# A helical minibinder against a Selenomonas HTH domain-containing protein

A tyrosine, the only aromatic residue of the binding site, lay in a loop beside two leucine-rich helices of the target, an HTH domain-containing protein from Selenomonas. The binder faced this surface with the first two of its three helices.

Target sequence: MAQSERREAILQALYMRRHDTMGNLAHEFSVSRQTILSDINVLSLDHPEIEIRSGRWGGGVYIKNGFRSDRKYLKPDEKELLVSLRKQLDENQKVIMDGLLKRLAI

Starting binder sequence: SSEEEEKVKEMFEILAVAVKIFELLLEDSKKKGNPKAVERIMVILLDYAEFLAKRYGTESSEEIAEKKLEKIREVFERARKLMQ

Predicted complex (target, then binder):
């Protein structure tokens, strides 16, 4: 896997998981932990939402709450607008909208 | 793989609801006059839909996902014209 492709896959994985360890990422992508650290450092230059936490109390790589890879998350007033539309959805659509709000709202 | 099938199913459900939400947002922008918030919500939803389709679309599902994205883009462009 090319370096740029690996970095994009790491970013997508972090956004889906919100947190992972260097060890798990290294295993998943079949590279050293040092390579993963280098990738994360490069990604951090353009992605301020990436946070590396050190220590034994939950170290690893995090995506700060309220961020997506290339788009801002919904603001409170935007969330309220979507909630106001919820009544016009059927029950299955409401479940889907609630999931979207959980993933996309601050 | 059943995990991939589950994600593809989730993708289609989200895409279908996104179309409905875009239509409701367009109607809301005509009545309440908050076009900036509507546009931002639409951009965020469209980007998420495109991410899901690109990441989880399979060869057999790619055409269907692309048609739903095309519909979402059409509604988005109509909303942008009306909000000018």
């Amino acid at each position: 896997m090319a370096q740029s492709e690996r970095r994009e896959a790491i970013l997508q994985a972090l956004y889906m998981r919100r947190h992972d360890t260097m060890g798990n990422l290294a295993h998943e992508f079949s590279v050293s932990r040092q390579t993963i650290l280098s990738d994360i450092n490069v990604l951090s230059l353009d992605h301020p939402e990436i946070e590396i936490r050190s220590g034994r109390w939950g170290g690893g790589v995090y995506i700060k709450n309220g961020f997506r890879s290339d788009r801002k998350y919904l603001k409170p007033d935007e969330k309220e607008l979507l909630v106001s539309l919820r009544k016009q959805l059927d029950e299955n659509q409401k479940v889907i909208m609630d999931g979207l709000l959980k993933r996309l709202a601050i | 793989s059943s995990e991939e099938e589950e994600k593809v199913k989730e993708m289609f459900e989200i895409l279908a609801v996104a179309v409905k939400i875009f239509e409701l947002l367009l109607e809301d922008s005509k009545k309440k006059g908050n076009p900036k918030a509507v546009e931002r919500i639409m951009v965020i939803l469209l980007d998420y839909a495109e991410f899901l389709a690109k990441r989880y679309g399979t060869e057999s599902s790619e055409e269907i996902a692309e048609k739903k994205l095309e519909k979402i883009r059409e509604v988005f462009e109509r909303a942008r014209k009306l909000m000018q």

All structures were predicted by computer, and all outcomes were calculated from their interfaces rather than measured. Every change was made in the binder, and each mutant was compared with the working design, the best one up to that point.

## The second helix and the charged rim

Ala37Lys, in the second helix, gave a predicted gain. The alanine had only grazed target Glu78, whereas the lysine lay against Asp77, Glu78 and Leu81 and formed a salt bridge with Asp77. Lysine probably suited this spot because its hydrocarbon stem could cover the leucine while its positive tip met the acidic rim. The change was carried forward.

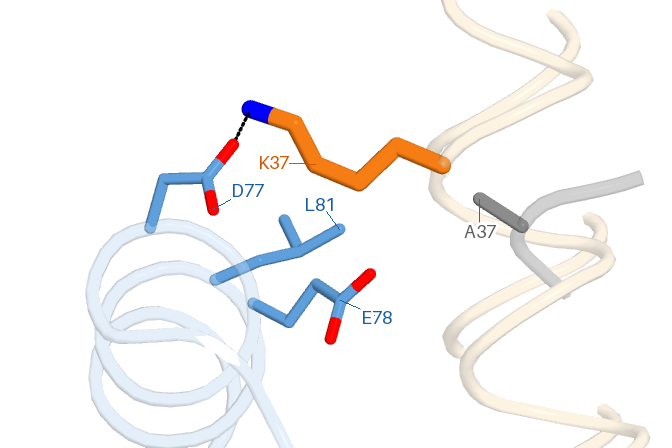
Ala37Lys is shown with the old side chain in gray, the new one in orange, and target Asp77, Glu78 and Leu81 in blue. Here and below, any dashes link polar atoms that lie close in one sampled model; some don't hold up in repeat predictions, and the text doesn't count them.

Tyr48Ala, further along that helix, was predicted to be very harmful and was dropped. The tyrosine had rested against target Leu100, Arg103 and Leu104 and made a hydrogen bond to Arg103. Alanine reached only Leu104, which suggested that this mixed surface called for a large ring with a polar tip.

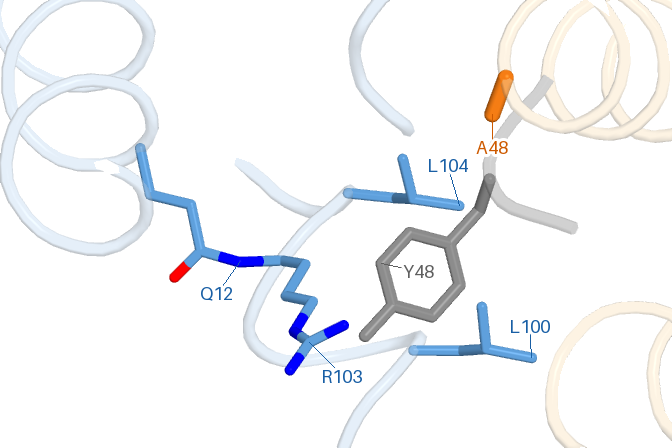
Tyr48Ala is shown with target Gln12, Leu100, Arg103 and Leu104.

Phe51Tyr, one turn further on, made no appreciable predicted difference and was not adopted. A glancing contact with target Glu8 gave way to an equally faint one with Arg103, so the added hydroxyl apparently found no firm partner.

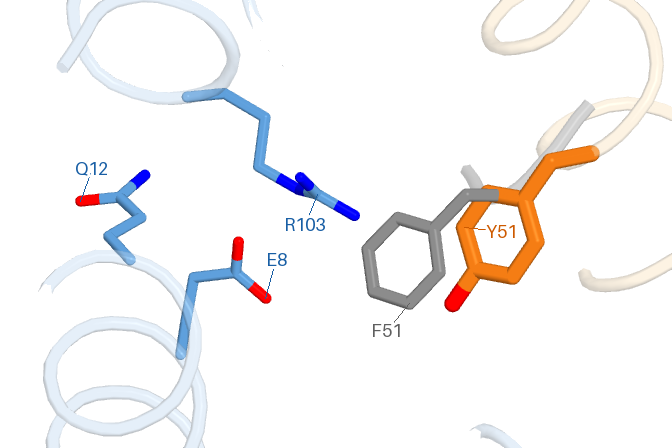
Phe51Tyr is shown with target Glu8, Gln12 and Arg103.

## The two-helix face and its margins

Glu13Lys and Val17Tyr in the first helix, together with Arg40Gln and Leu45Ile in the second, produced a large predicted loss. Binder Val17 had sat against target Gln93 and Ile96. Binder Arg40 had formed a salt bridge with target Glu78 and hydrogen bonds to the backbone of Asp70 and Tyr73, despite the like charge of nearby Lys75. The other two positions had made only light contact. The mutant could not be placed reliably on the target and was discarded. Crowding at position 17 or the loss of the arginine might have been responsible, but neither was tested alone.

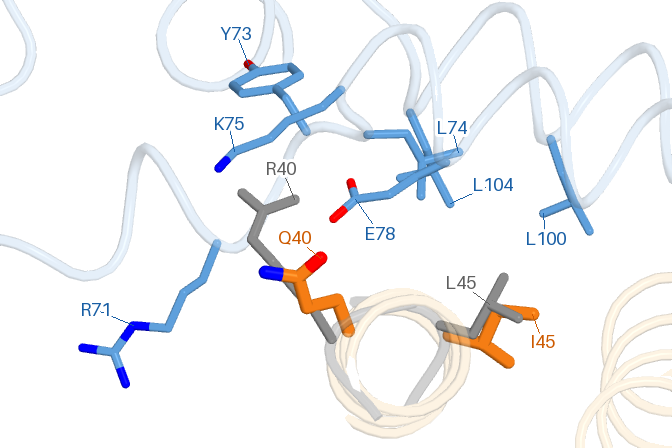
Arg40Gln and Leu45Ile are laid onto the earlier design's pose, with target residues including Tyr73, Glu78, Leu100 and Leu104.

Phe51Met was predicted to be harmless but offered no advantage, and the working design stood. The flexible methionine gave up the ring's faint touch on target Glu8 and made no lasting contact of its own.

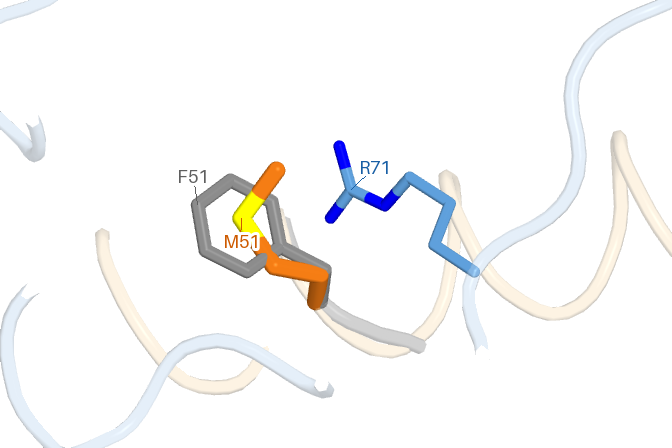
Phe51Met is shown near target Arg71, with the old binder laid onto the new pose.

Glu13Ile yielded a comparable predicted binder and was not kept. Isoleucine settled against target Ile96, which the glutamate had merely brushed. Although the two nonpolar side chains were chemically well matched, the closer contact brought no evident benefit.

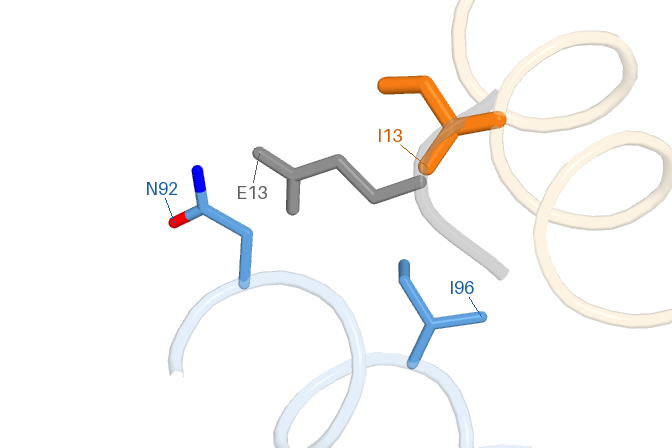
Glu13Ile is shown with target Asn92 and Ile96.

Phe51Thr brought neither a predicted gain nor a loss and was set aside. The small, polar threonine lost the marginal contact with target Glu8 and found no replacement. With tyrosine, methionine and threonine all tolerated, binder position 51 appeared to contribute little to the interface.

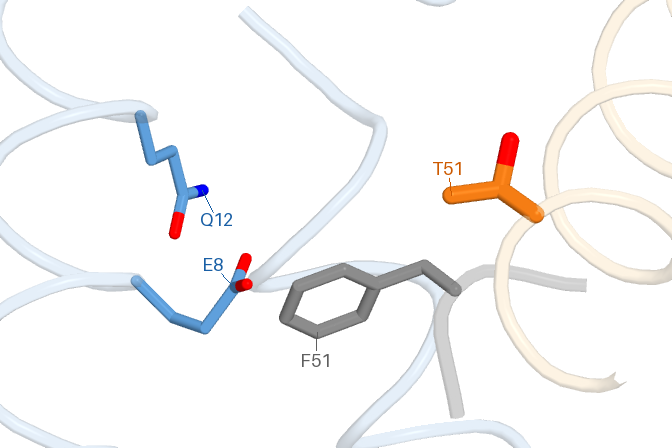
Phe51Thr is shown with target Glu8 and Gln12.

The combination of Asp28Thr, Lys37Ile, Ile44Met and Phe51Glu was a far poorer predicted binder and was rejected. Binder Ile37 still met target Glu78 but lost Leu81 and the salt bridge to Asp77. In the middle of the second helix, Met44 kept target Leu74 and Leu104 and exchanged Arg71 for Lys72 and Tyr73. Binder Thr28 skimmed target Leu81 and Leu85 as the aspartate had, and Glu51 had no stable partner. The binder also shifted, separating its Ile41 from target Leu74 and its Tyr48 from target Leu104. The missing salt bridge and disturbed packing plausibly both contributed.

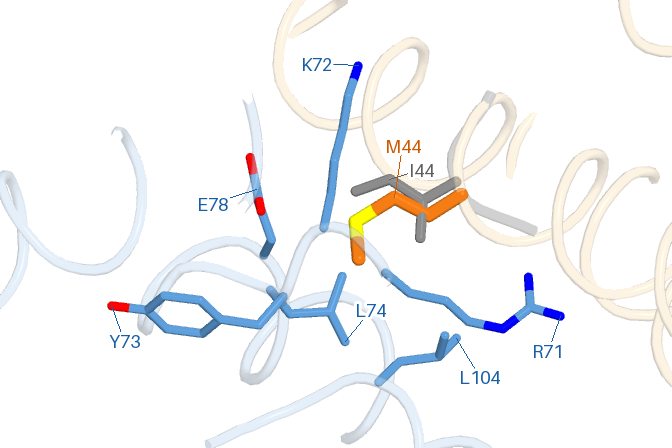
Ile44Met is shown with target Arg71, Lys72, Tyr73, Leu74, Glu78 and Leu104.

Val17His, Leu25Glu, Arg40Phe and Tyr48His were together predicted to be very harmful. No dependable bound arrangement emerged, and the mutant was dropped. Leu25, in the binder's first helix, had nestled among target Leu81, Leu82 and Leu85, where a charged glutamate would be costly to bury. Phenylalanine could not reproduce the polar bonds of binder Arg40, and the histidines replaced side chains that had covered target Ile96 and Leu100. The loss could not be assigned to any one change.

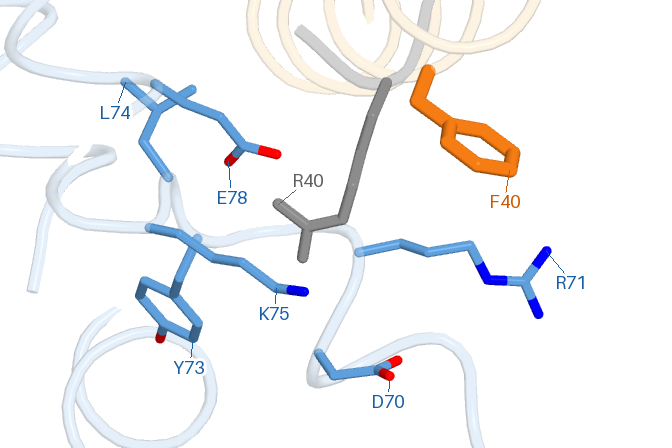
Arg40Phe is laid onto the earlier design's pose, with target Asp70, Arg71, Tyr73, Leu74, Lys75 and Glu78.

A mutant carrying Leu24Trp, Ile44Leu, Tyr48Lys and Arg55Asn showed a large predicted loss and was not retained. In the first helix, Trp24 met target Leu85, Gln88 and Leu89, as the leucine had. Binder Leu44 lay along the target loop from Lys72 to Leu74 but lost Arg71 and Leu104. Binder Lys48 kept only target Leu104, giving up Leu100 and the hydrogen bond to Arg103, while position 55 had no stable contact before or after. Elsewhere, binder Lys20 gained target Gln93 and binder Ile41 lost target Leu81. Given the Tyr48Ala result, removal of the tyrosine was a likely contributor.

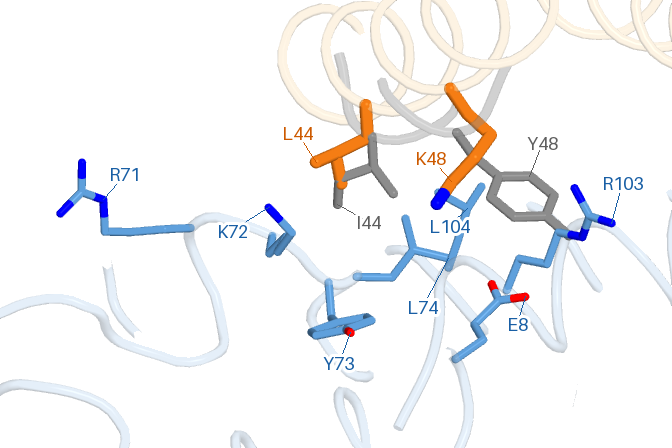
Ile44Leu and Tyr48Lys are shown with target residues including Lys72, Tyr73, Leu74, Arg103 and Leu104.

## The target loop and the neighboring leucines

Ile44Ser made a poorer predicted binder, so isoleucine stayed. It had spanned target Arg71, Leu74 and Leu104, whereas serine only grazed these residues and Lys72. The binder moved, and its Tyr48 lost contact with target Leu104. Serine was probably too small to fill the space between the target's loop and its last helix.

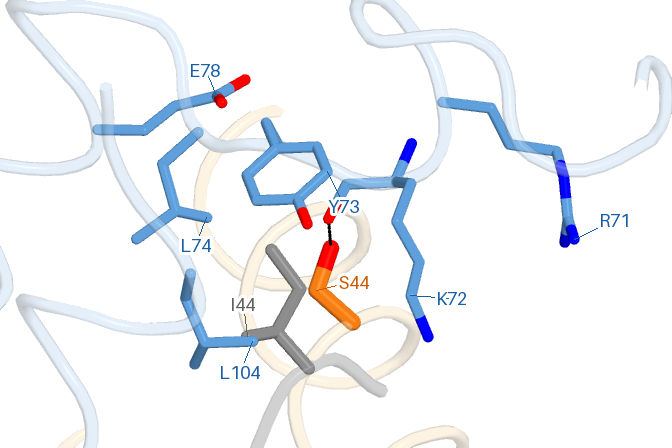
Ile44Ser is shown with target Arg71, Lys72, Tyr73, Leu74, Glu78 and Leu104.

Asp28Tyr, toward the end of the first helix, was predicted to be helpful. The aspartate had scarcely reached target Leu81 and Leu85, but the tyrosine lay against both, and the binder's position shifted. An aromatic ring presumably covered these leucines better than a short, charged side chain could. Tyr28 joined Lys37 in the working design.

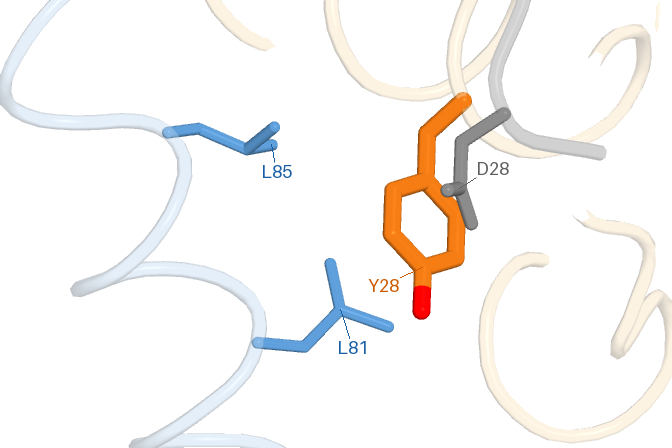
Asp28Tyr is shown with target Leu81 and Leu85.

Val17Trp, Lys37Tyr, Arg40Leu and Ile44Tyr jointly caused a large predicted loss and were discarded. The modelled complex was too uncertain for new contacts to be read. The changes removed the positive charges that had paired with target Asp77 and Glu78, and put bulky rings where compact side chains had met target Ile96 and Leu74. Either effect could have spoiled the fit.

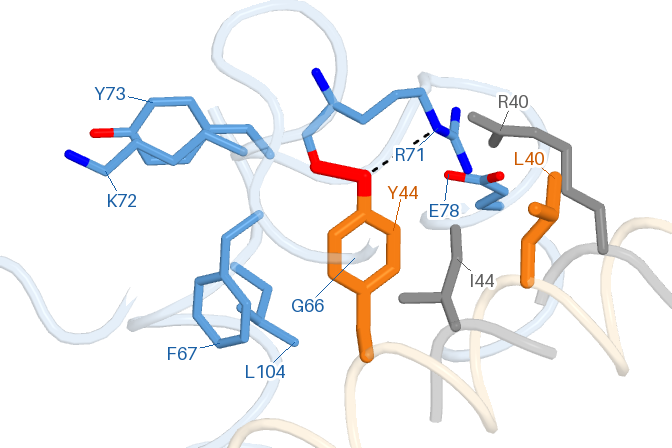
Ile44Tyr and Arg40Leu are shown with target residues including Arg71, Lys72, Tyr73, Glu78 and Leu104.

## The target's last helix and the periphery

Ile14Thr, in the first helix, was predicted to be harmless, and the working design was left as it was. The isoleucine had leaned on target Ile96, and the threonine met Leu100 instead. Trading one nonpolar neighbor for another may have left the balance even.

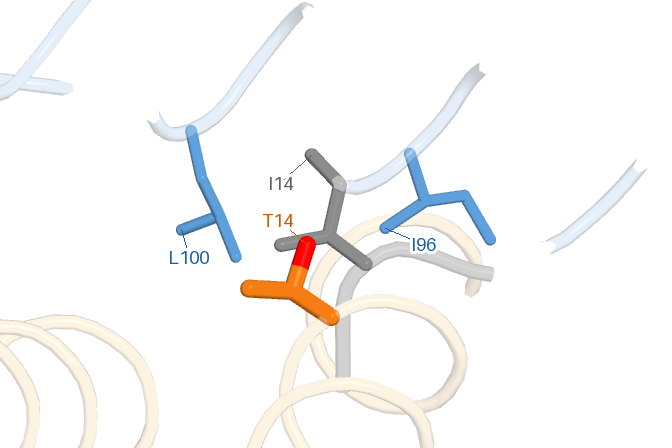
Ile14Thr is shown with target Ile96 and Leu100.

Ile14Thr and Phe51Tyr, combined with Val75Ile and Phe76Leu in the third helix, gave a predicted gain, and all four were carried forward. The binder shifted, and its Thr14 touched both target Ile96 and Leu100, where isoleucine had met only Ile96. Binder positions 51, 75 and 76 had no persistent target contact before or after. Because the first two changes had each been neutral alone, altered packing within the binder may have played a part, but the contacts did not establish the cause.

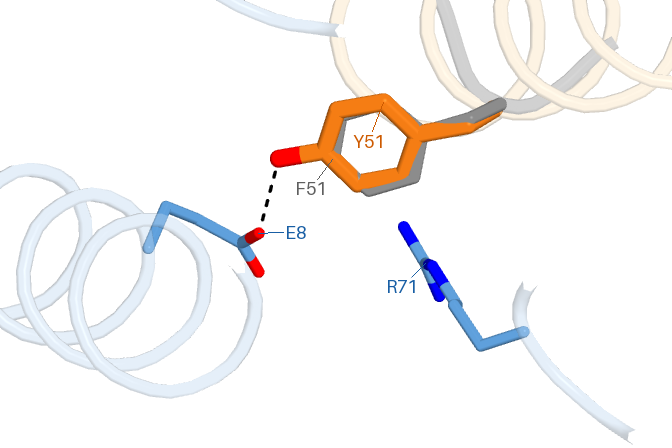
Phe51Tyr is shown with target Glu8 and Arg71, with the old binder laid onto the new pose.

Ile44Thr left predicted binding about level and was not adopted. Threonine held target Tyr73 and Leu74 but released Lys72 and Leu104, and binder Thr14 lost target Ile96. Unlike serine, threonine shares isoleucine's branching near the backbone, which may have preserved enough of the fit, although serine had been tested in an earlier working design.

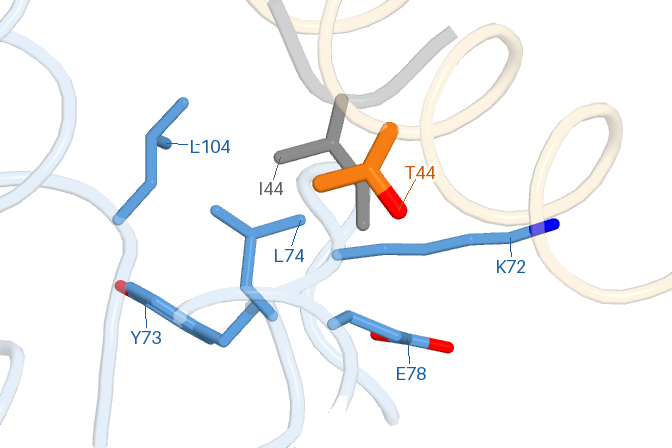
Ile44Thr is shown with target Lys72, Tyr73, Leu74, Glu78 and Leu104.

Ser29Ala, in the first helix, was predicted to be neutral and was not kept. Neither side chain made a lasting contact with the target, consistent with a position outside the binding face.

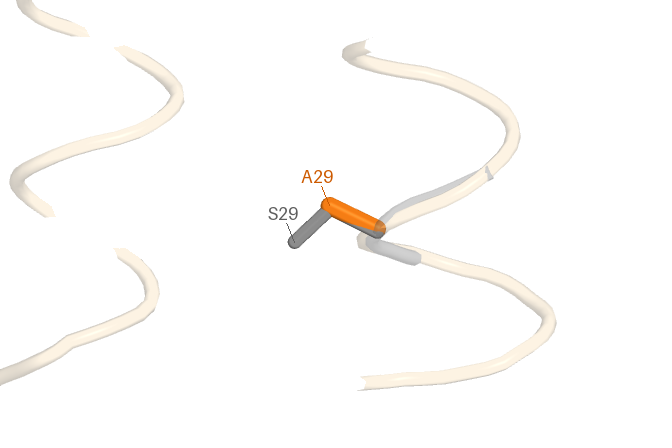
Ser29Ala is shown with the old binder laid onto the new pose and no target residue close enough to be drawn.

## The interface as a whole

The best design carried Ile14Thr, Asp28Tyr, Ala37Lys, Phe51Tyr, Val75Ile and Phe76Leu. It was a far better predicted binder than the starting design, and its interface was modelled with confidence.

Final binder sequence: SSEEEEKVKEMFETLAVAVKIFELLLEYSKKKGNPKKVERIMVILLDYAEYLAKRYGTESSEEIAEKKLEKIREILERARKLMQ

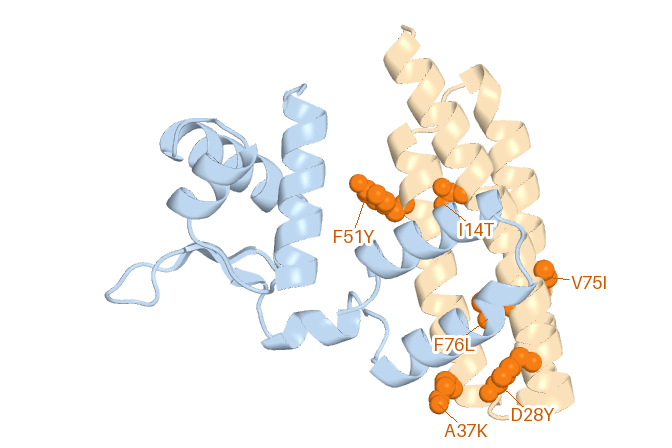
The final complex is shown with the target in pale blue, the binder in pale orange, and the side chains that differ from the start as orange spheres.

The predictions favored a largely nonpolar face over the target's helices. Binder Thr14, Val17 and Ile21 covered the region of target Ile96, Met97 and Leu100, while binder Leu24, Leu25 and Ile41 covered the target leucines from Leu74 to Leu89. Single changes supported a tyrosine at position 28 over target Leu81 and Leu85, and another at position 48, spanning target Leu100 and Leu104 and bonding to Arg103. Position 44 accepted a branched side chain, either isoleucine or threonine. At the acidic rim, the favored design paired binder Lys37 with target Asp77 and binder Arg40 with target Glu78, though the arginine was never changed alone. Binder positions 13, 29 and 51 tolerated every single change tried.

The predictions argued most directly against shrinking binder Tyr48 to alanine or Ile44 to serine. Less certainly, because the evidence came from combined changes, they disfavored rings at position 17, a negative charge at position 25, and loss of the positive side chains at positions 37 and 40.